# Fitting a minibinder to an acidic surface on TsaE

How can a small helical protein grip a surface crowded with carboxylates, which are costly to pull away from water? This site on the tRNA threonylcarbamoyladenosine biosynthesis protein TsaE, from Selenomonadaceae, spreads aspartates and glutamates across helices and loops, with two tyrosines among them.

Target sequence: MFKFKSDAPARTAELARRLAGVLRPGTVICLDGDLGAGKTLFVQNLAASLGVQGEVTSPTFNLMNLYEDGRLPLVHFDLYRLEQEYELDEIGFYDYAENPDGLVLIEWAEKFPECLPEDHIALEIQRTDVEDERVLVFRLAGSALQDVYKEMEKLCQF

Starting binder: SEEKVEEAREIYESMVERARAQKEKVIRKHPNDAEPIIEKVKHFFKIFSKIAAYKMEESDDPAQKAAFAAYIEKLGELRDELVEQIKEIMAAQ

Co-folded model of the target and the binder:
């Protein structure tokens, strides 16, 4: 586990842009945090750094967006509106998230913790008692993404 | 009902097609080592067996429940067949 302290949205955005540089095909990032914690801001800046063109929005209503025009294919899930585990299969979640060809980002992943890919990087964006301050907590699940995880830790020293 | 049994069959056939697609994806990623491929294939079948078991428990149609139970067994058989195929392919290399 390692942490990154951000004192402003711009610092969180800069982190996301830098982290895009160490991602490789097969990377799964699971995003946790309350509404307004900064998950979508993080995803938008990560996607922009990958070269994704156009608007990147949280797929709260359609549950999944696919972006194929950046450096790597990106599948973006938002599980907020799902209520039952079986709904994951209805949106093709396992077909995209298991053994991915590109990148997978999963917002509200904590709603179905037992359904997530065994190998992923968990990112929790925590609020503090300071309004614009966030603590980003990174954890590694499984061993397959250890190389990506260690590179992320190095990048979090700025 | 006949309609409910047909629904279970369609779900199973979709799972078979999707499992074969996942196998090909994993082989592409691990061209020289059977064990990682086998591990990931078994994991994907575990996911499908869990989904089929859930749908069996949710059904209020006895014939549909019986169909899902039979399909769970067939998923296990298909898993074992694909694992054997993977071993044969890798042994030929």
């Amino acid at each position: 586990m390692f942490k990154f302290k951000s004192d402003a949205p711009a610092r969180t955005a800069e982190l996301a842009r830098r982290l895009a540089g160490v991602l490789r095909p097969g990377t799964v990032i699971c995003l946790d945090g309350d509404l307004g914690a900064g998950k979508t801001l993080f995803v938008q800046n990560l996607a922009a750094s990958l070269g994704v063109q156009g608007e990147v929005t949280s797929p709260t209503f359609n549950l999944m967006n696919l972006y194929e025009d950046g450096r790597l294919p990106l599948v973006h899930f938002d599980l907020y509106r799902l209520e039952q585990e079986y709904e994951l299969d209805e949106i093709g979640f396992y077909d995209y998230a298991e053994n991915p060809d590109g990148l997978v980002l999963i917002e509200w992943a904590e709603k179905f913790p037992e359904c997530l890919p065994e190998d992923h990087i968990a990112l929790e964006i925590q609020r503090t008692d300071v309004e614009d301050e966030r603590v980003l907590v990174f954890r590694l699940a499984g061993s397959a993404l250890q190389d990506v995880y260690k590179e992320m830790e190095k990048l979090c020293q700025f | 009902s006949e309609e409910k049994v047909e629904e279970a069959r369609e779900i199973y056939e979709s799972m078979v097609e999707r499992a074969r697609a996942q196998k090909e994806k994993v082989i592409r990623k691990h061209p020289n080592d059977a064990e990682p491929i086998i591990e990931k294939v078994k994991h994907f079948f575990k996911i499908f067996s869990k989904i089929a078991a859930y749908k069996m428990e949710e059904s209020d149609d006895p014939a549909q429940k019986a169909a899902f139970a039979a399909y769970i067994e067939k998923l296990g058989e298909l898993r074992d067949e694909l694992v054997e195929q993977i071993k044969e392919i890798m042994a030929a290399q």

Every structure here, and every gain, loss or tie, is a computed estimate rather than a measurement. Each step edits the parent, the best binder so far, and is judged against it.

## Step 1: V26A and Y54L

Problem: How do V26A and Y54L affect complex formation?

Solution: It is predicted to be disfavoured. In the parent, Val26 (helix 1) rests against target Asn99, and Tyr54 (helix 2) against target Tyr86. Shrinking either could loosen the packing. The parent stays.

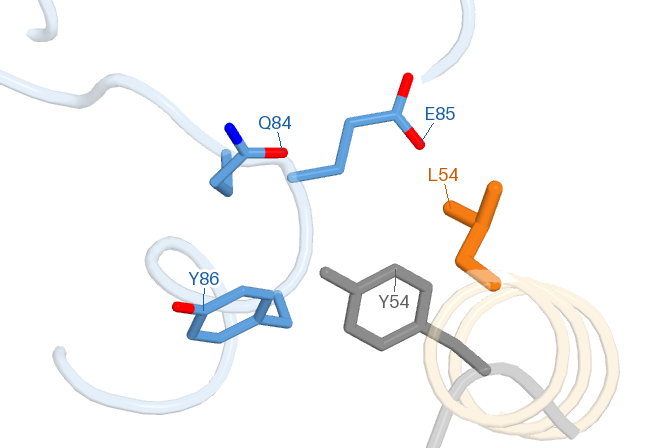
Y54L, with the old side chain in gray, the new in orange, and target Gln84, Glu85 and Tyr86 in blue. Here and below, any dashes link polar atoms that lie close in one sampled model; the discussion ignores those that don't recur across predictions.

## Step 2: R28Y and K40H

Problem: Should R28Y and K40H go into affinity maturation?

Solution: No; together they seem to undermine predicted binding severely. Tyrosine cannot reproduce the salt bridge from binder Arg28 to target Asp101, while binder Lys40 only grazes target Asn99 and Asp119. This pair alone cannot apportion the blame.

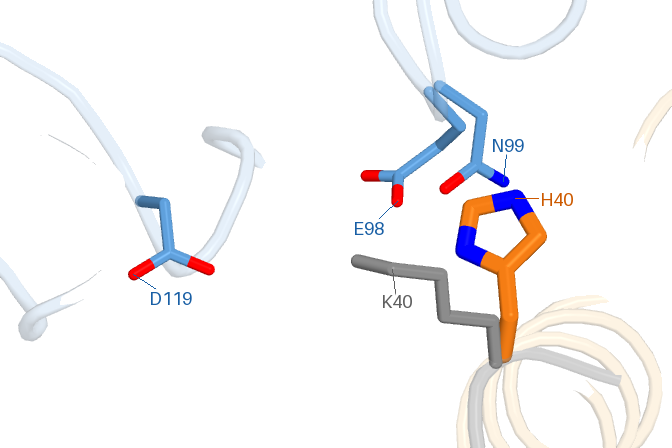
K40H, overlaid on the parent's pose, near target Glu98, Asn99 and Asp119.

## Step 3: K25I and K29Y

Problem: Do K25I and K29Y improve complementarity at the interface?

Solution: No, modelled binding worsens greatly. On binder helix 1, Lys25 hydrogen-bonds to the target backbone at Asp95, Glu98 and Asn99, while Lys29 bonds to the backbone of target Pro100 and pairs with Asp101. Both amino groups disappear, and either edit could be responsible.

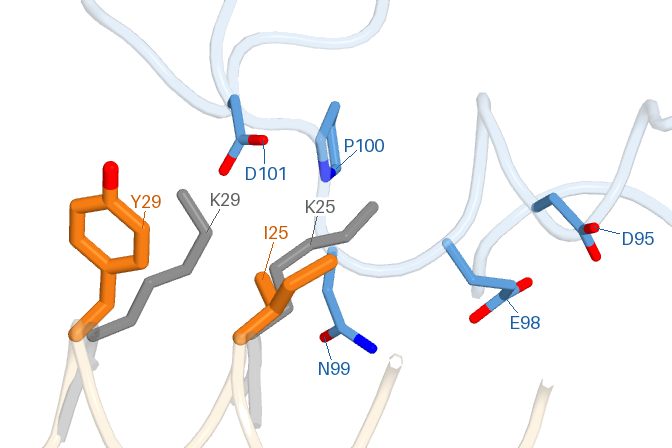
K25I and K29Y, overlaid on the parent's pose, beside target Asp95 and Glu98 through Asp101.

## Step 4: F44K

Problem: What is the expected binding outcome of F44K?

Solution: Binding is expected to be much diminished. Phe44, on binder helix 2, lies against target Tyr94 and Glu98. Even on an acidic surface, a positive charge apparently cannot replace that broad nonpolar face.

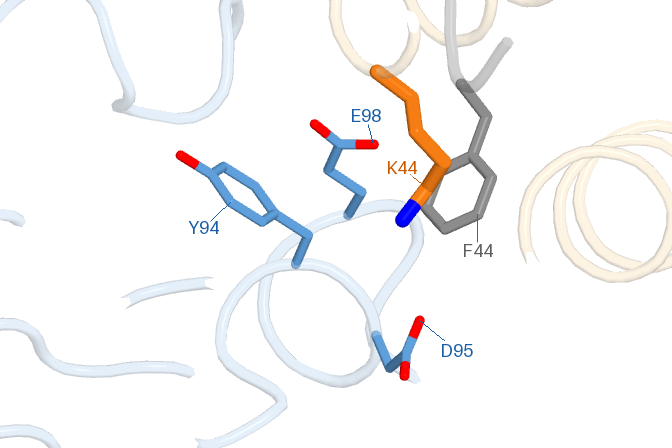
F44K beside target Tyr94, Asp95 and Glu98.

## Step 5: K40H

Problem: Does K40H alone strengthen, weaken or preserve binding?

Solution: It weakens it, by this estimate. Binder Lys40's marginal contacts explain little, though its charge may suit nearby target Asp119. The loss is smaller than in step 2, suggesting that R28Y adds harm there.

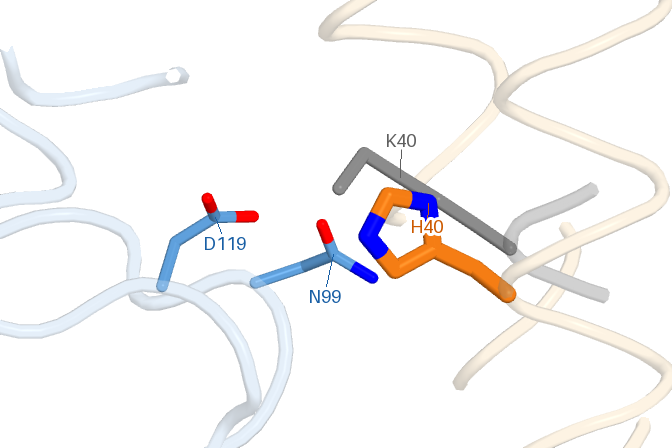
K40H near target Asn99 and Asp119.

## Step 6: Y54M and E58M

Problem: Before Y54M and E58M go on the order sheet, do they hurt binding?

Solution: No, they are predicted to help, and both carry forward. Binder Met54 keeps the contact with target Tyr86 and adds Glu85. Binder Met58 also settles against Tyr86, whereas Glu58 has no stable partner. Added packing and one less negative charge may both contribute, but neither edit is tested alone. Elsewhere, binder Lys29 gains a hydrogen bond to target Asn99's backbone, and binder Glu39 nears the like-charged target Glu118.

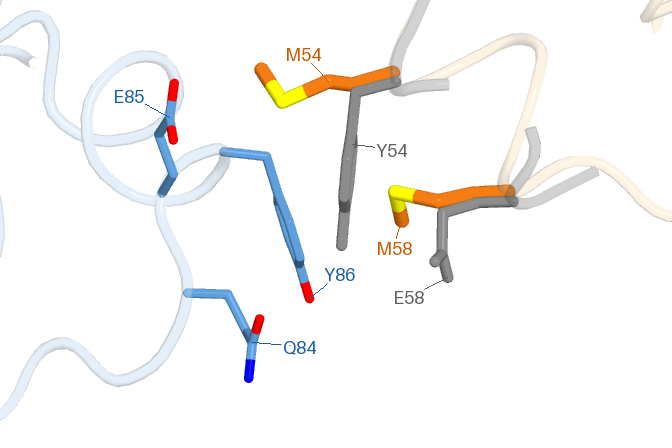
Y54M and E58M beside target Gln84, Glu85 and Tyr86.

## Step 7: H43Y

Problem: How does H43Y affect complex formation?

Solution: It is predicted to be strongly disfavoured. His43, on binder helix 2, only brushes target Glu98, so lost contacts hardly explain this. The larger rigid ring may fit poorly.

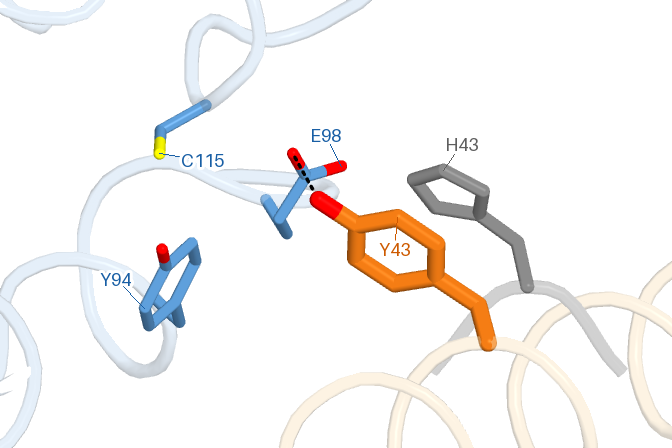
H43Y near target Tyr94, Glu98 and Cys115.

## Step 8: H43R

Problem: Should H43R go into affinity maturation?

Solution: It is optional; predicted binding seems about the same, and the parent keeps His43. Arginine forms salt bridges with target Glu98 and Glu118 and a hydrogen bond to the backbone of Leu116. The cost of desolvating and immobilising it may cancel those gains.

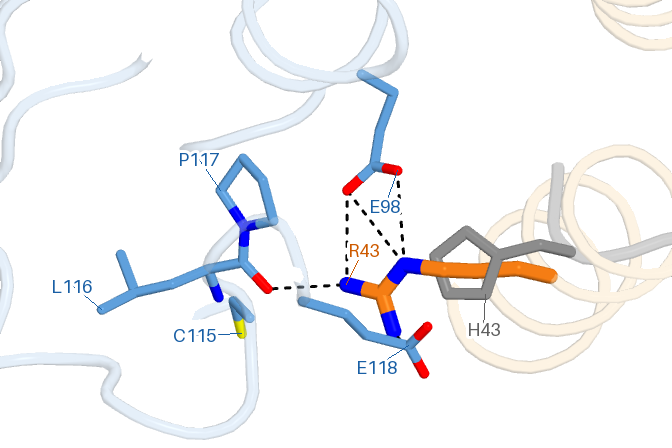
H43R beside target Glu98, Leu116 and Glu118.

## Step 9: K29N

Problem: Does K29N improve complementarity at the interface?

Solution: Yes, modelled binding improves, and the edit joins the parent. Local contacts do not explain why: Asn29 gives up lysine's hydrogen bonds to the target backbone and its salt bridge with target Asp101. The benefit may lie elsewhere, as binder Lys25 picks up a hydrogen bond to target Glu98's backbone and binder Glu39 no longer sits close to target Glu118.

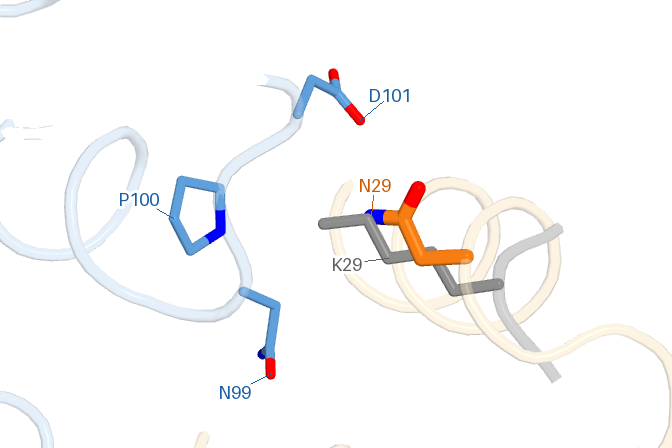
K29N beside target Asn99, Pro100 and Asp101.

## Step 10: I47V

Problem: What is the expected binding outcome of I47V?

Solution: A large drop is expected. Ile47, on binder helix 2, touches both target Tyr94 and Glu98, while valine reaches only Tyr94. The extra carbon appears necessary to span them.

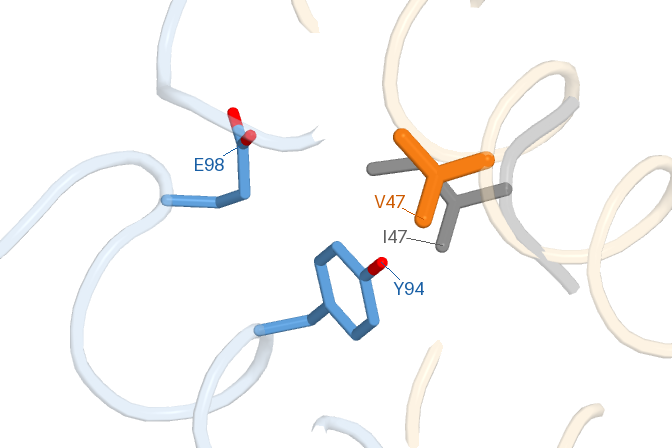
I47V beside target Tyr94 and Glu98.

## Step 11: Q22N

Problem: Does Q22N strengthen, weaken or preserve binding?

Solution: It weakens it sharply, by this estimate. Gln22, on binder helix 1, hydrogen-bonds to the backbone of target Glu98. Asparagine carries the same amide on a shorter arm, which probably falls short.

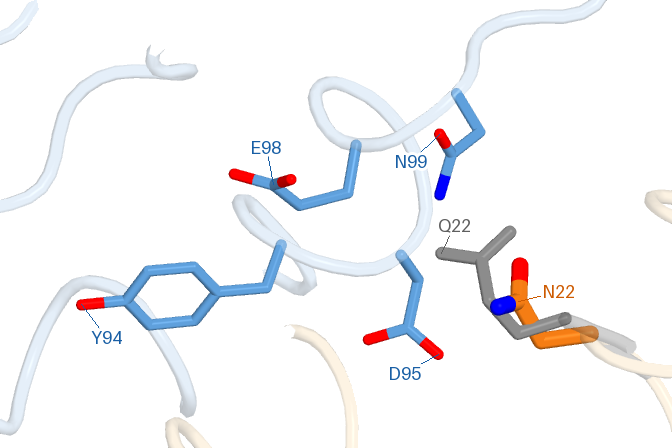
Q22N, overlaid on the parent's pose, near target Asp95, Glu98 and Asn99.

## Step 12: I51F

Problem: Before I51F is ordered, does it hurt binding?

Solution: Yes, predicted binding suffers badly. Binder Ile51 nestles against target Asp89 and Tyr94. A phenyl ring may overfill that space, though the variant yields no reliable bound structure to check.

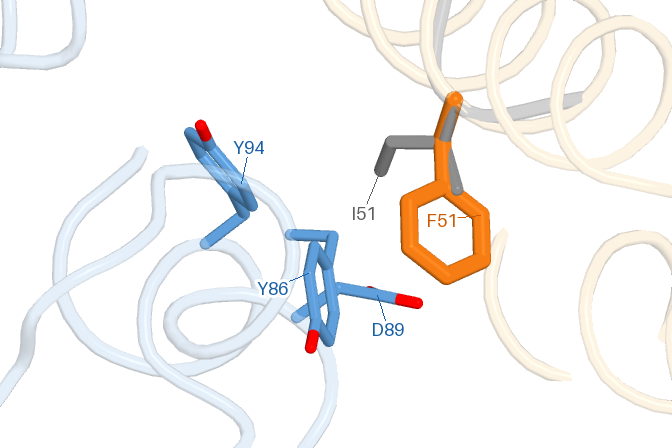
I51F, overlaid on the parent's pose, near target Tyr86, Asp89 and Tyr94.

## Step 13: K40F

Problem: How does K40F affect complex formation?

Solution: It is predicted to be heavily disfavoured. In this parent, Lys40 lies against target Asn99 and donates a hydrogen bond to it, which phenylalanine cannot do. Together with K40H, this suggests a preference for a flexible cation over a ring.

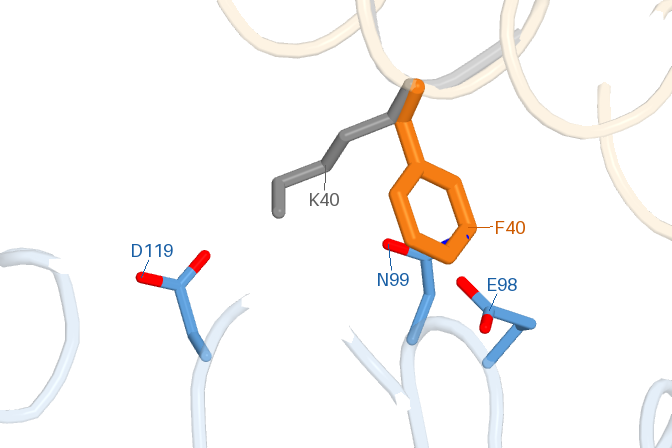
K40F, overlaid on the parent's pose, near target Glu98, Asn99 and Asp119.

## Step 14: H43Y

Problem: Should H43Y go into affinity maturation now that the parent carries Asn29?

Solution: No; it again seems to undermine predicted binding severely. Binder His43 now leans on target Glu118. Since long, flexible arginine is tolerated in step 8, tyrosine's shape is a likelier obstacle than size alone.

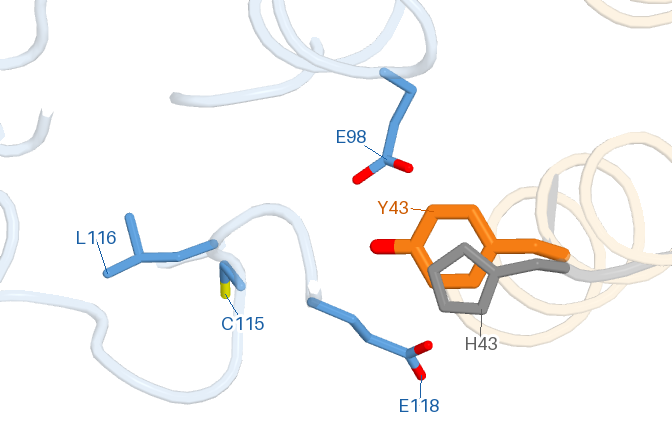
H43Y, overlaid on the parent's pose, near target Glu98, Leu116 and Glu118.

## Step 15: F48L

Problem: Does F48L improve complementarity at the interface?

Solution: Yes, computed binding improves, and the edit is kept. Phe48, on binder helix 2, scarcely reaches target Asp89, and leucine makes no lasting target contact, so the effect is probably indirect. Binder Gln22 gains packing against target Glu98, and binder Lys40 gains a salt bridge with target Asp119.

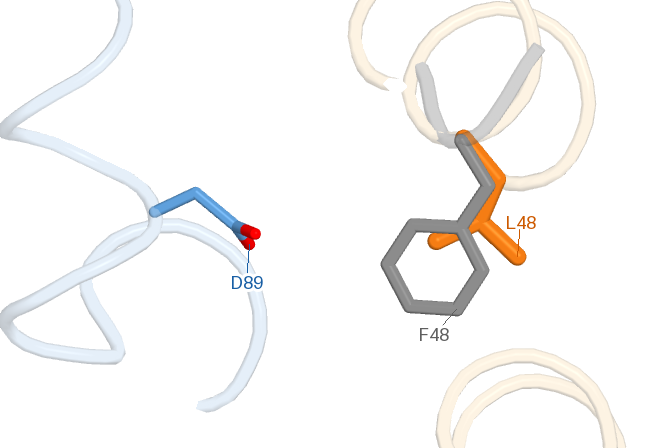
F48L near target Asp89.

## What this target wants from a binder

The best design of the series carries K29N, F48L, Y54M and E58M. It is predicted to bind far better than the start, with a confidently modelled interface.

Final binder: SEEKVEEAREIYESMVERARAQKEKVIRNHPNDAEPIIEKVKHFFKILSKIAAMKMEMSDDPAQKAAFAAYIEKLGELRDELVEQIKEIMAAQ

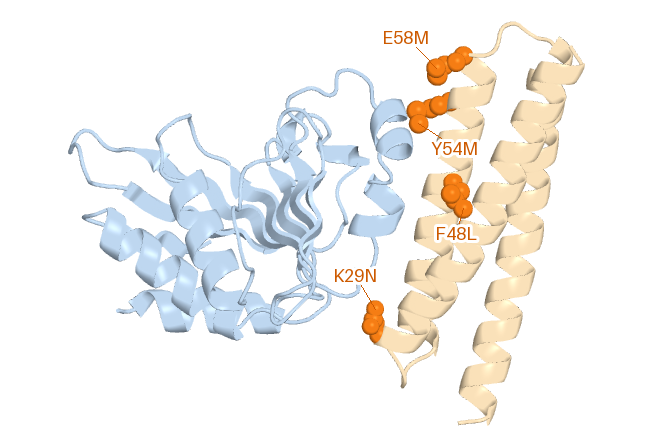
The final complex, with the target pale blue, the binder pale orange, and side chains that differ from the start as orange spheres.

The predictions favour closely fitted nonpolar packing from binder helix 2: aromatic Phe44 and branched Ile47 and Ile51 around target Tyr94, with Met58 against target Tyr86. Met54 accompanies Met58 but is not among the final contacts.

Around that patch, they favour long polar and cationic side chains. Binder Gln22 and Lys25 hydrogen-bond to the target backbone, while binder Arg28 and Lys40 pair with target Asp101 and Asp119, respectively. Binder Arg18 pairs with target Asp89 and Asp95, and binder Lys50 with target Glu85, though neither position is varied. At the binder's margins, the smaller Asn29 and Leu48 are preferred, and position 43 accepts histidine or arginine.

The predictions argue against shortening binder residues 22 or 47, placing lysine at 44, or introducing a ring at 40, tyrosine at 43 or phenylalanine at 51. Even on this acidic surface, extra salt bridges do not guarantee better predicted binding.